Minibinder substitutions against a RelE family toxin

Target, a RelE family toxin from a toxin-antitoxin system: MDTPYVIEIEPEVRLWLMNLPYNDFLVVEHVAELLRARPTTLGEPYSRHLGDGVRELRFSLGRRGGATRIPYWLAPGRRIVLLTVFRKTRRRETAEVARAKRAKVLCQTEHPPAHDVYTRTADEEKEKR

Starting minibinder, 78 residues: DDIMAALKRARKIVEGDYSPEELKKELEELIKEFGKTKEEREVLIMFMKKGLKRPKIKSNPEKSKVVKESIEYLKSLQ

Modelled complex:
Amino acid sequence: MDTPYVIEIEPEVRLWLMNLPYNDFLVVEHVAELLRARPTTLGEPYSRHLGDGVRELRFSLGRRGGATRIPYWLAPGRRIVLLTVFRKTRRRETAEVARAKRAKVLCQTEHPPAHDVYTRTADEEKEKR
Amino acid sequence: DDIMAALKRARKIVEGDYSPEELKKELEELIKEFGKTKEEREVLIMFMKKGLKRPKIKSNPEKSKVVKESIEYLKSLQ
């Protein structure tokens, strides 16, 4: 039996999602579900490689169908980490790709595969103890 | 579109060349935009904690202090 992948959402992307108009949220949710179902094989038009182990989800959002991108990476432990979000213009967004790669590096140092799960900080905020 | 503009400002806050005073002002505006609910403030705290690890913030004690103060303010709003 294959263990399902879990989507983890970096704070930048979560803030964006929380404030996204409902119809646009449904588009993102649909594509995110496709990614969760086929994390290693999802390809064009929904996803493409950016290099250095970073990929991007691709959406057309809003009434004008604006091109939106969410860089992500497949992290150890069957995790899909959504790193950043940006709107693609006609020119390449070299700075946004570089930013996403830096976000992956930072994420790796905060979420090592072994012991220190970043979510423990969130659990410490809850009244569980 | 308004959300993307606000996010672009948020990105510049942690990656840009703001003075400590400009950074404080920008963080106050970010809190007004993204800090309205308890859930939003929790996410914003995580965003700012990641900001503390960005080179331009991490290497500047005055900027680090401003970000830490914003985090503490958000925590006080519980």

The site centres on the target helix from P11 to N19, which offers nonpolar surface at P11, L15, W16 and M18. Binder helix 1 lies against target W16, F86 and R87, while binder helix 3 covers target P11 and M18 and reaches the acidic E10 and E110. All structures here are computed, and every verdict on binding comes from a predicted score for the interface, with nothing measured. Each mutant is compared with the parent sequence, the best design up to that point.

Mutant 1. K49H is a poorer predicted binder. Neither lysine nor histidine at this helix 3 position holds a steady contact with the target. Binder F47 loses its contact with target L15, but the local contacts do not explain why.

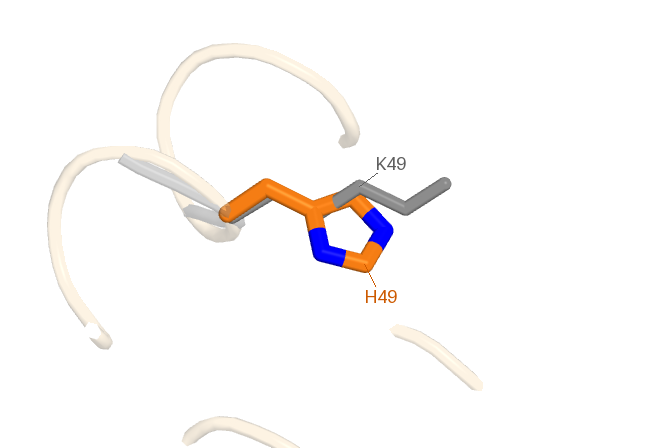
K49H, with the old binder laid onto the new pose, the old side chain gray and the new one orange; target residues, otherwise blue, are too distant to be drawn. Dashes in these pictures mark polar contacts in a single prediction; a bond that most other predictions lack is treated as absent in the text.

Mutant 2. With E40I, predicted binding is much weaker. In the parent sequence, E40 of helix 3 rests against target M18 and hydrogen bonds to target N19. The mutant cannot be placed reliably, perhaps because isoleucine cannot supply that bond.

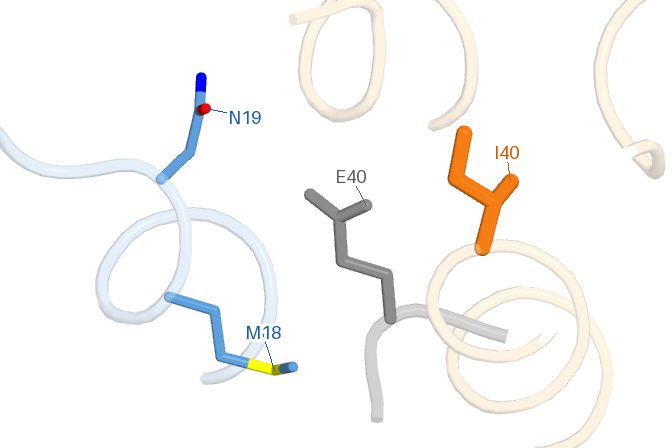
E40I with target M18 and N19.

Mutant 3. M4F+E15K is inferior by the score. The binder docks differently, and position 4 leaves target W16, F86 and R87 for a patch including target I7, L17 and F25. Binder E15 had a salt bridge with target R102, whereas K15 finds no lasting partner. Either helix 1 substitution could be responsible.

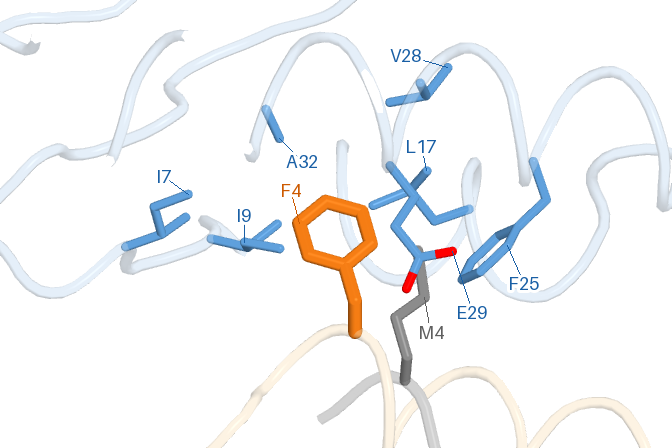
M4F with target I7, I9, L17, F25, V28, E29 and A32, the old binder laid onto the new pose.

Mutant 4. M4F+R11A is predicted to weaken binding greatly, and no dependable complex emerges. Alanine cannot form the salt bridges that binder R11 makes with target E12 and E96. That is a plausible cost, though it cannot be separated from the effect of M4F.

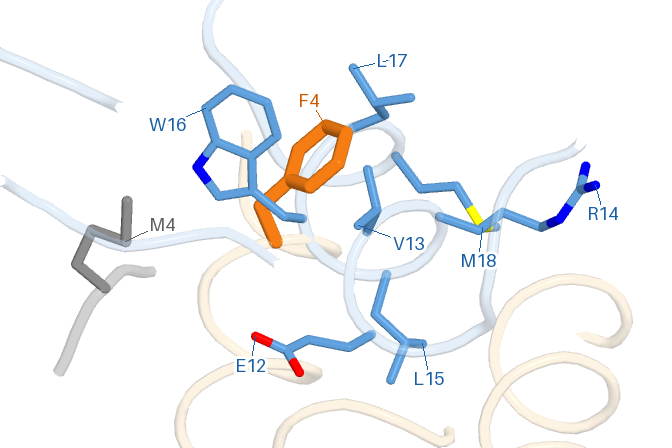
M4F laid onto the earlier pose, with target E12 through M18.

Mutant 5. L7F reduces predicted binding. In helix 1, leucine touches target W16, and phenylalanine reaches target L15 as well. However, binder F47 loses target L15 and binder E39 loses target M18, suggesting that the ring crowds helix 3.

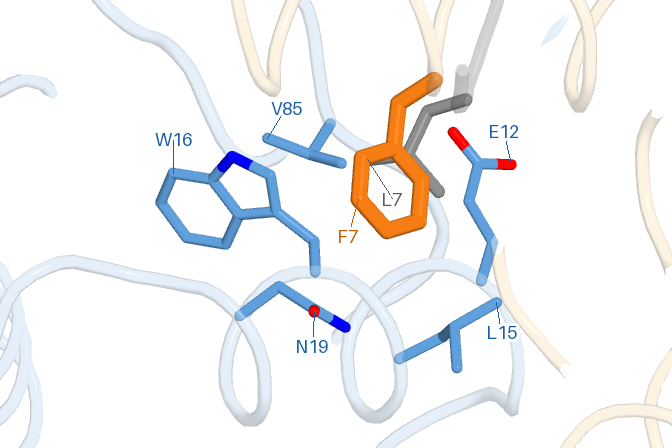
L7F with target E12, L15, W16, N19 and V85.

Mutant 6. I3F+K50M is a far poorer predicted binder, with an uncertain placement. Binder I3 normally sits against target W16 and N19, and binder K50 pairs with target E10 and E110. Loss of the positive charge, added bulk at position 3, or both may be to blame.

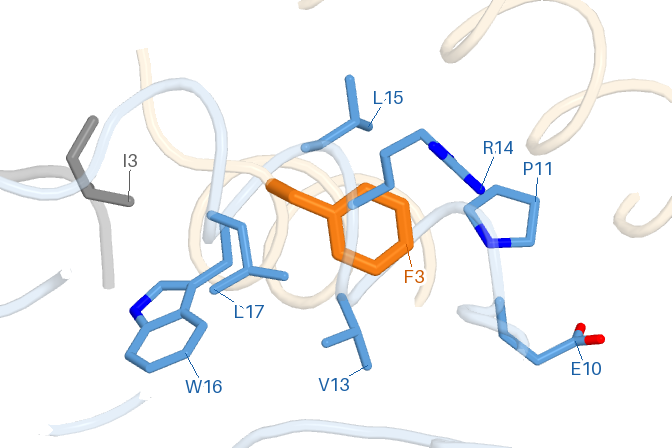
I3F laid onto the earlier pose, near target residues including R14, L15 and W16.

Mutant 7. For I3L+E39R, predicted binding is sharply reduced. The substitutions alter side-chain branching beside target W16 and N19 and reverse a binder charge beside target M18. Without a trustworthy model of the complex, the cause stays open.

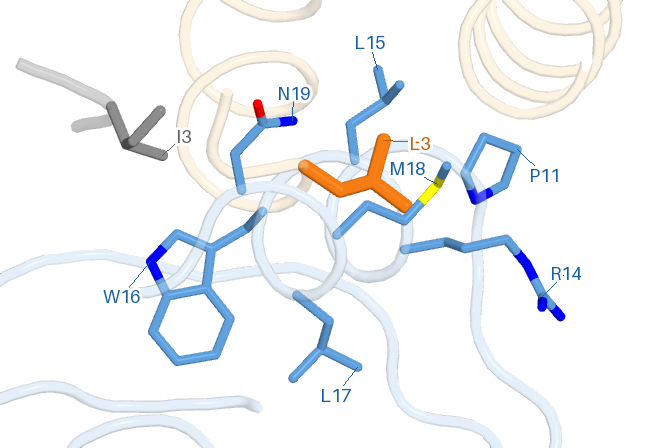
I3L laid onto the earlier pose, with target P11 and R14 through N19.

Mutant 8. E40I+F47H is far inferior by the score and yields no reliable docking. Histidine puts a more polar ring where binder F47 covers target P11, E12 and L15. Since E40I alone already causes a large loss, this says little about position 47.

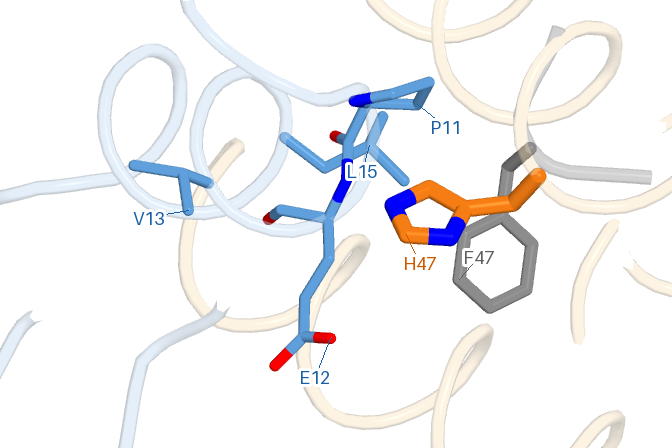
F47H laid onto the earlier pose, with target P11, E12, V13 and L15.

Mutant 9. R11E+F34E makes predicted binding much weaker, leaving the binder's position unresolved. One new carboxylate replaces the partner of target E12 and E96, and the other replaces a helix 2 ring lying on target L15 and N19. Charge repulsion and lost nonpolar contact are both plausible causes.

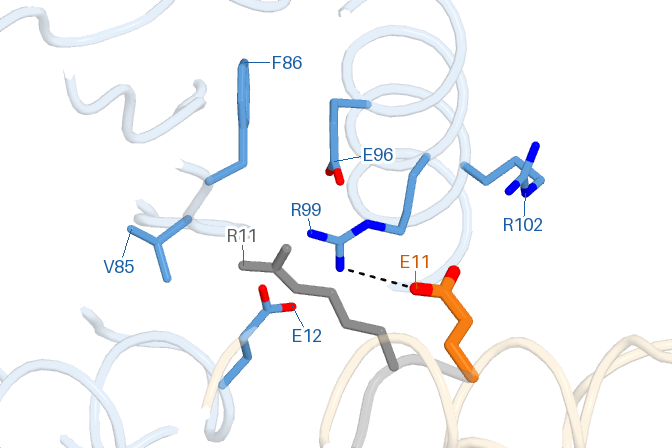
R11E with target E12, V85, F86, E96, R99 and R102.

Mutant 10. K50R is a better predicted binder and becomes the parent sequence. Lysine bridges target E10 and E110, while arginine gives up E110, keeps the E10 bridge and lies against target E10 and P11. Its broad guanidinium group may fit this spot better. The gain comes although binder D1 loses target R87 and binder R11 loses target V85 and F86.

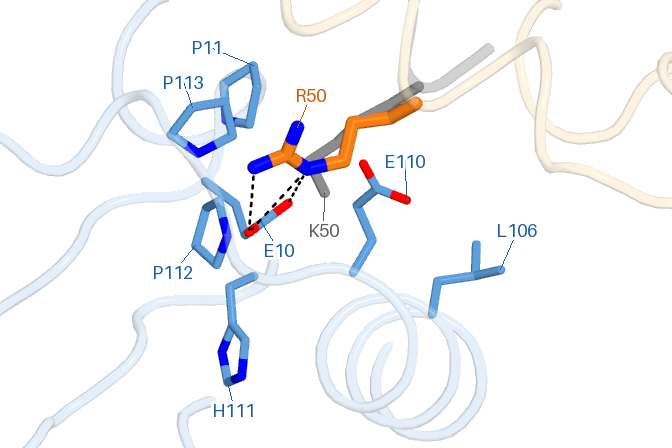
K50R with target E10, P11, L106 and E110 through P113.

Mutant 11. With M4W+K53H, predicted binding is stronger, and both substitutions are carried forward. W4 keeps methionine's contacts with target W16, F86 and R87 and adds target T68 and V85. H53 trades a salt bridge with target E110 for a glancing contact with target L106, and binder E39 gains a bridge to target R14. Fuller coverage by the indole is a likely contributor, but neither substitution is tested alone.

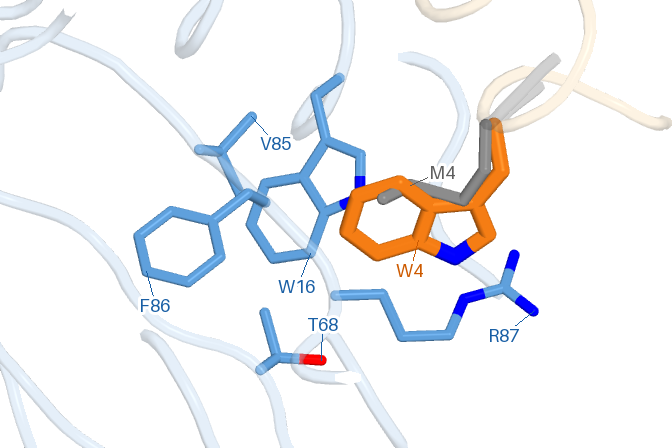
M4W with target W16, T68, V85, F86 and R87.

Mutant 12. R11E on its own is predicted to weaken binding. The salt bridges with target E12 and E96 give way to one with target R102. The binder shifts, its I3 leaving target W16 and N19 and its W4 leaving target T68. A positive charge facing the acidic pair appears to hold helix 1 in a better position.

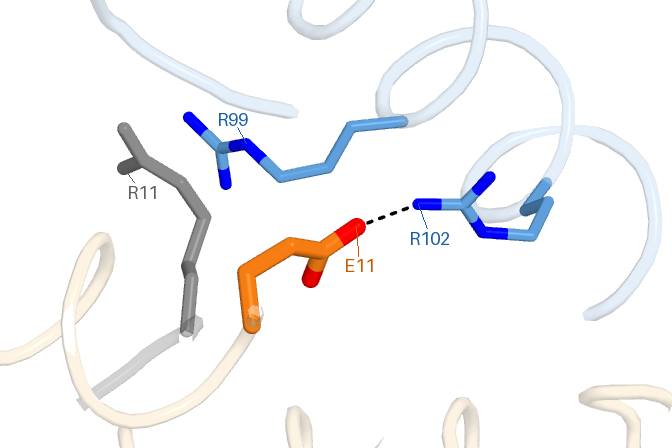
R11E with target R99 and R102, the old binder laid onto the new pose.

Mutant 13. M46K is inferior by the score. Both side chains reach from helix 3 to target P11, but binder E39 loses its bridge to target R14. An uncharged side chain may be the better match for the nonpolar proline ring.

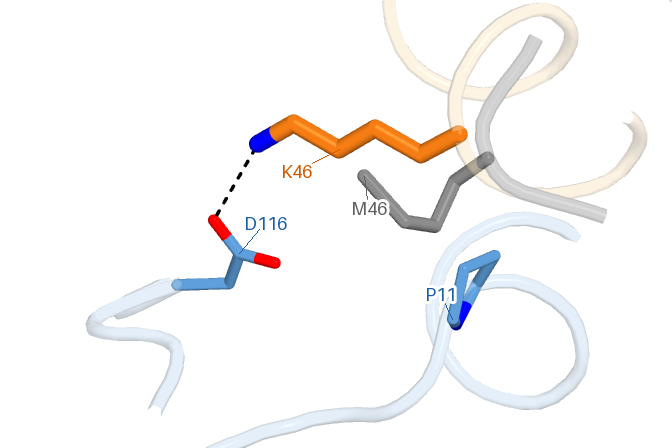
M46K with target P11 and D116, the old binder laid onto the new pose.

Mutant 14. L7D greatly reduces predicted binding, and the model settles on no convincing arrangement. Binder L7 lies against target W16. A short, charged aspartate is probably costly to bury there and may also be repelled by target E12.

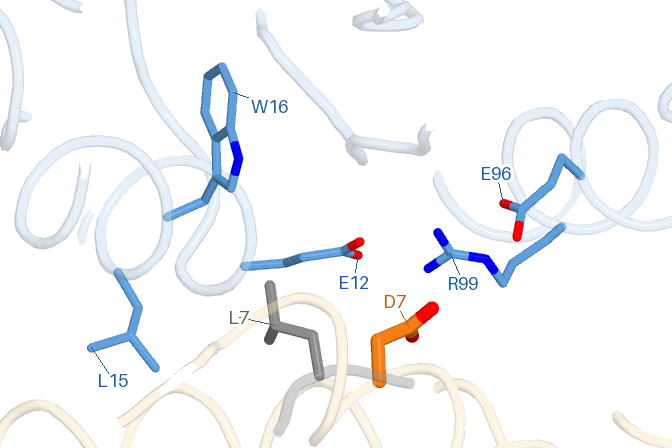
L7D laid onto the earlier pose, with target E12, L15, W16, E96 and R99.

Mutant 15. W4E is a much poorer predicted binder. Glutamate forms a salt bridge with target R87 but gives up tryptophan's packing across target W16, T68 and V85 to R87. Binder R11 also loses its bridge to target E12. An ion pair seems a poor replacement for covering this largely nonpolar patch.

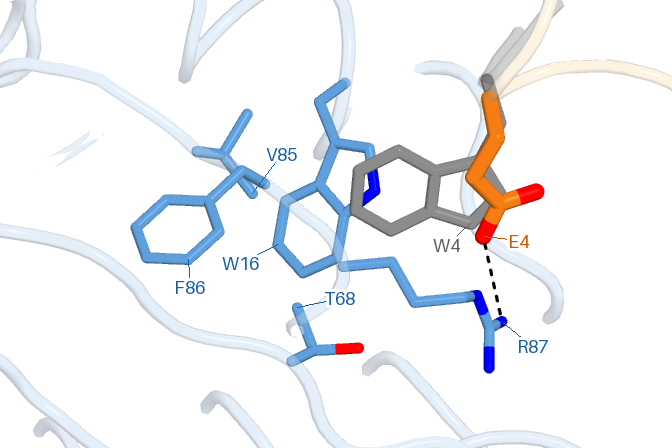
W4E with target W16, T68, V85, F86 and R87.

Mutant 16. K49R improves predicted binding and joins the parent sequence. Where lysine has no steady partner, arginine just grazes target E110, and binder L7 moves from target W16 to target E12. So light a contact hardly explains the gain, although long reach with a positive charge would fit arginine faring better, and histidine worse, than lysine.

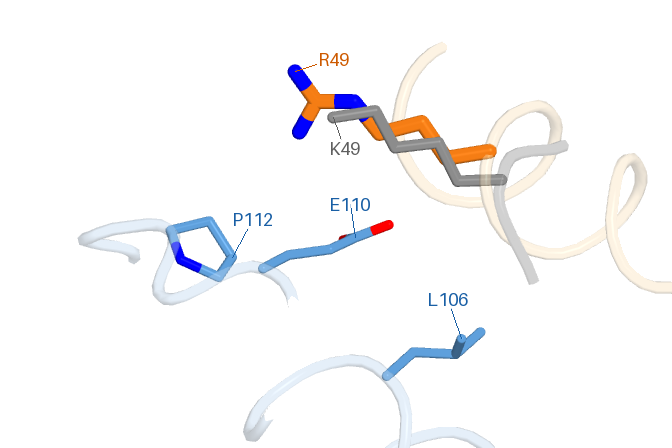
K49R with target L106, E110 and P112.

Mutant 17. With R50K, predicted binding is far weaker. In the current parent sequence, R50 bridges target E10 and E12 and lies along target A103 and L106, despite the like charge of target R99 nearby. Lysine returns to target E10, P11 and E110, and the binder shifts. As the charge is unchanged, arginine's shape and hydrogen bonding probably make the difference.

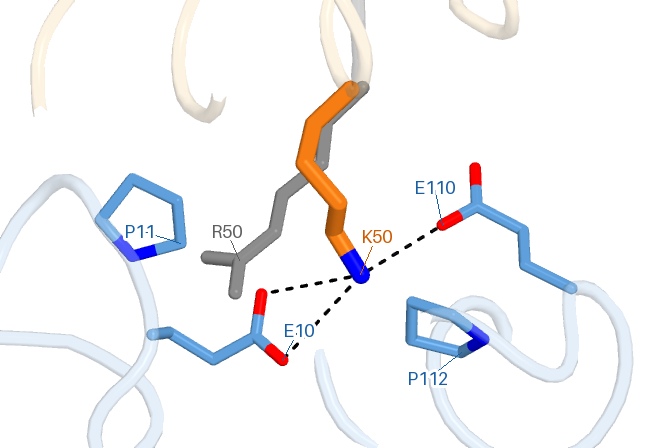
R50K with target E10, P11, E110 and P112, the old binder laid onto the new pose.

Mutant 18. V43M is predicted to weaken binding by a wide margin. Valine in helix 3 touches target P11 and L15, and methionine adds target R14 and M18. Yet the binder moves, so that its I3, E42 and F47 lose target L15, P11 and E12, respectively. The longer side chain seems to gain contacts at its neighbours' expense.

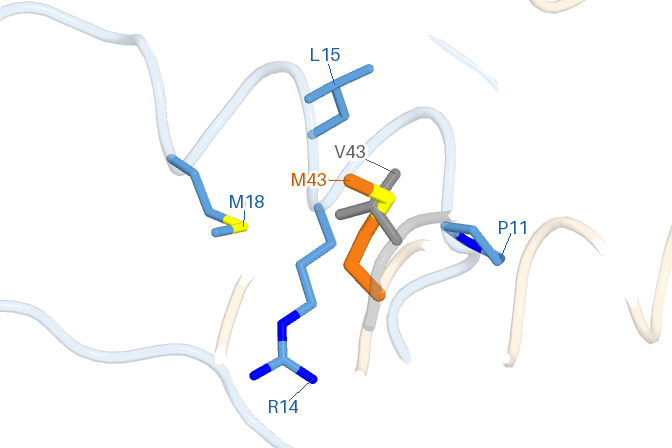
V43M with target P11, R14, L15 and M18, the old binder laid onto the new pose.

The best design carries M4W+K49R+K50R+K53H and is a far better predicted binder than the start, with a confidently modelled interface.

Final sequence: DDIWAALKRARKIVEGDYSPEELKKELEELIKEFGKTKEEREVLIMFMRRGLHRPKIKSNPEKSKVVKESIEYLKSLQ

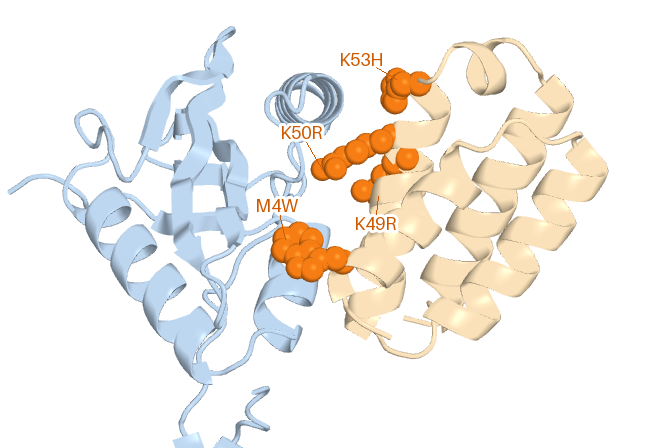
The whole final complex, with the target pale blue, the binder pale orange and the side chains that differ from the start as orange spheres.

On binder helix 1, the predictions favor tryptophan at position 4, spanning target W16, T68 and V85 to R87. They favor leucine over phenylalanine or aspartate at position 7, and arginine at position 11 facing target E12 and E96. On helix 3, they favor glutamate over isoleucine at position 40, compact valine at 43 against target P11 and L15, and uncharged methionine at 46. Arginine is preferred to lysine at binder position 50, where it pairs with target E10 and E12, and also at the peripheral position 49. Binder I3, F34, F47 and H53 contribute contacts too, but these positions change only in double mutants, so their individual needs remain uncertain.

The predictions disfavor acidic side chains at binder positions 4, 7 and 11, lysine at 46 and histidine at 49. Extra bulk appears useful over the broad patch beside position 4, but is best avoided at positions 7 and 43, where new contacts come with losses elsewhere in the interface.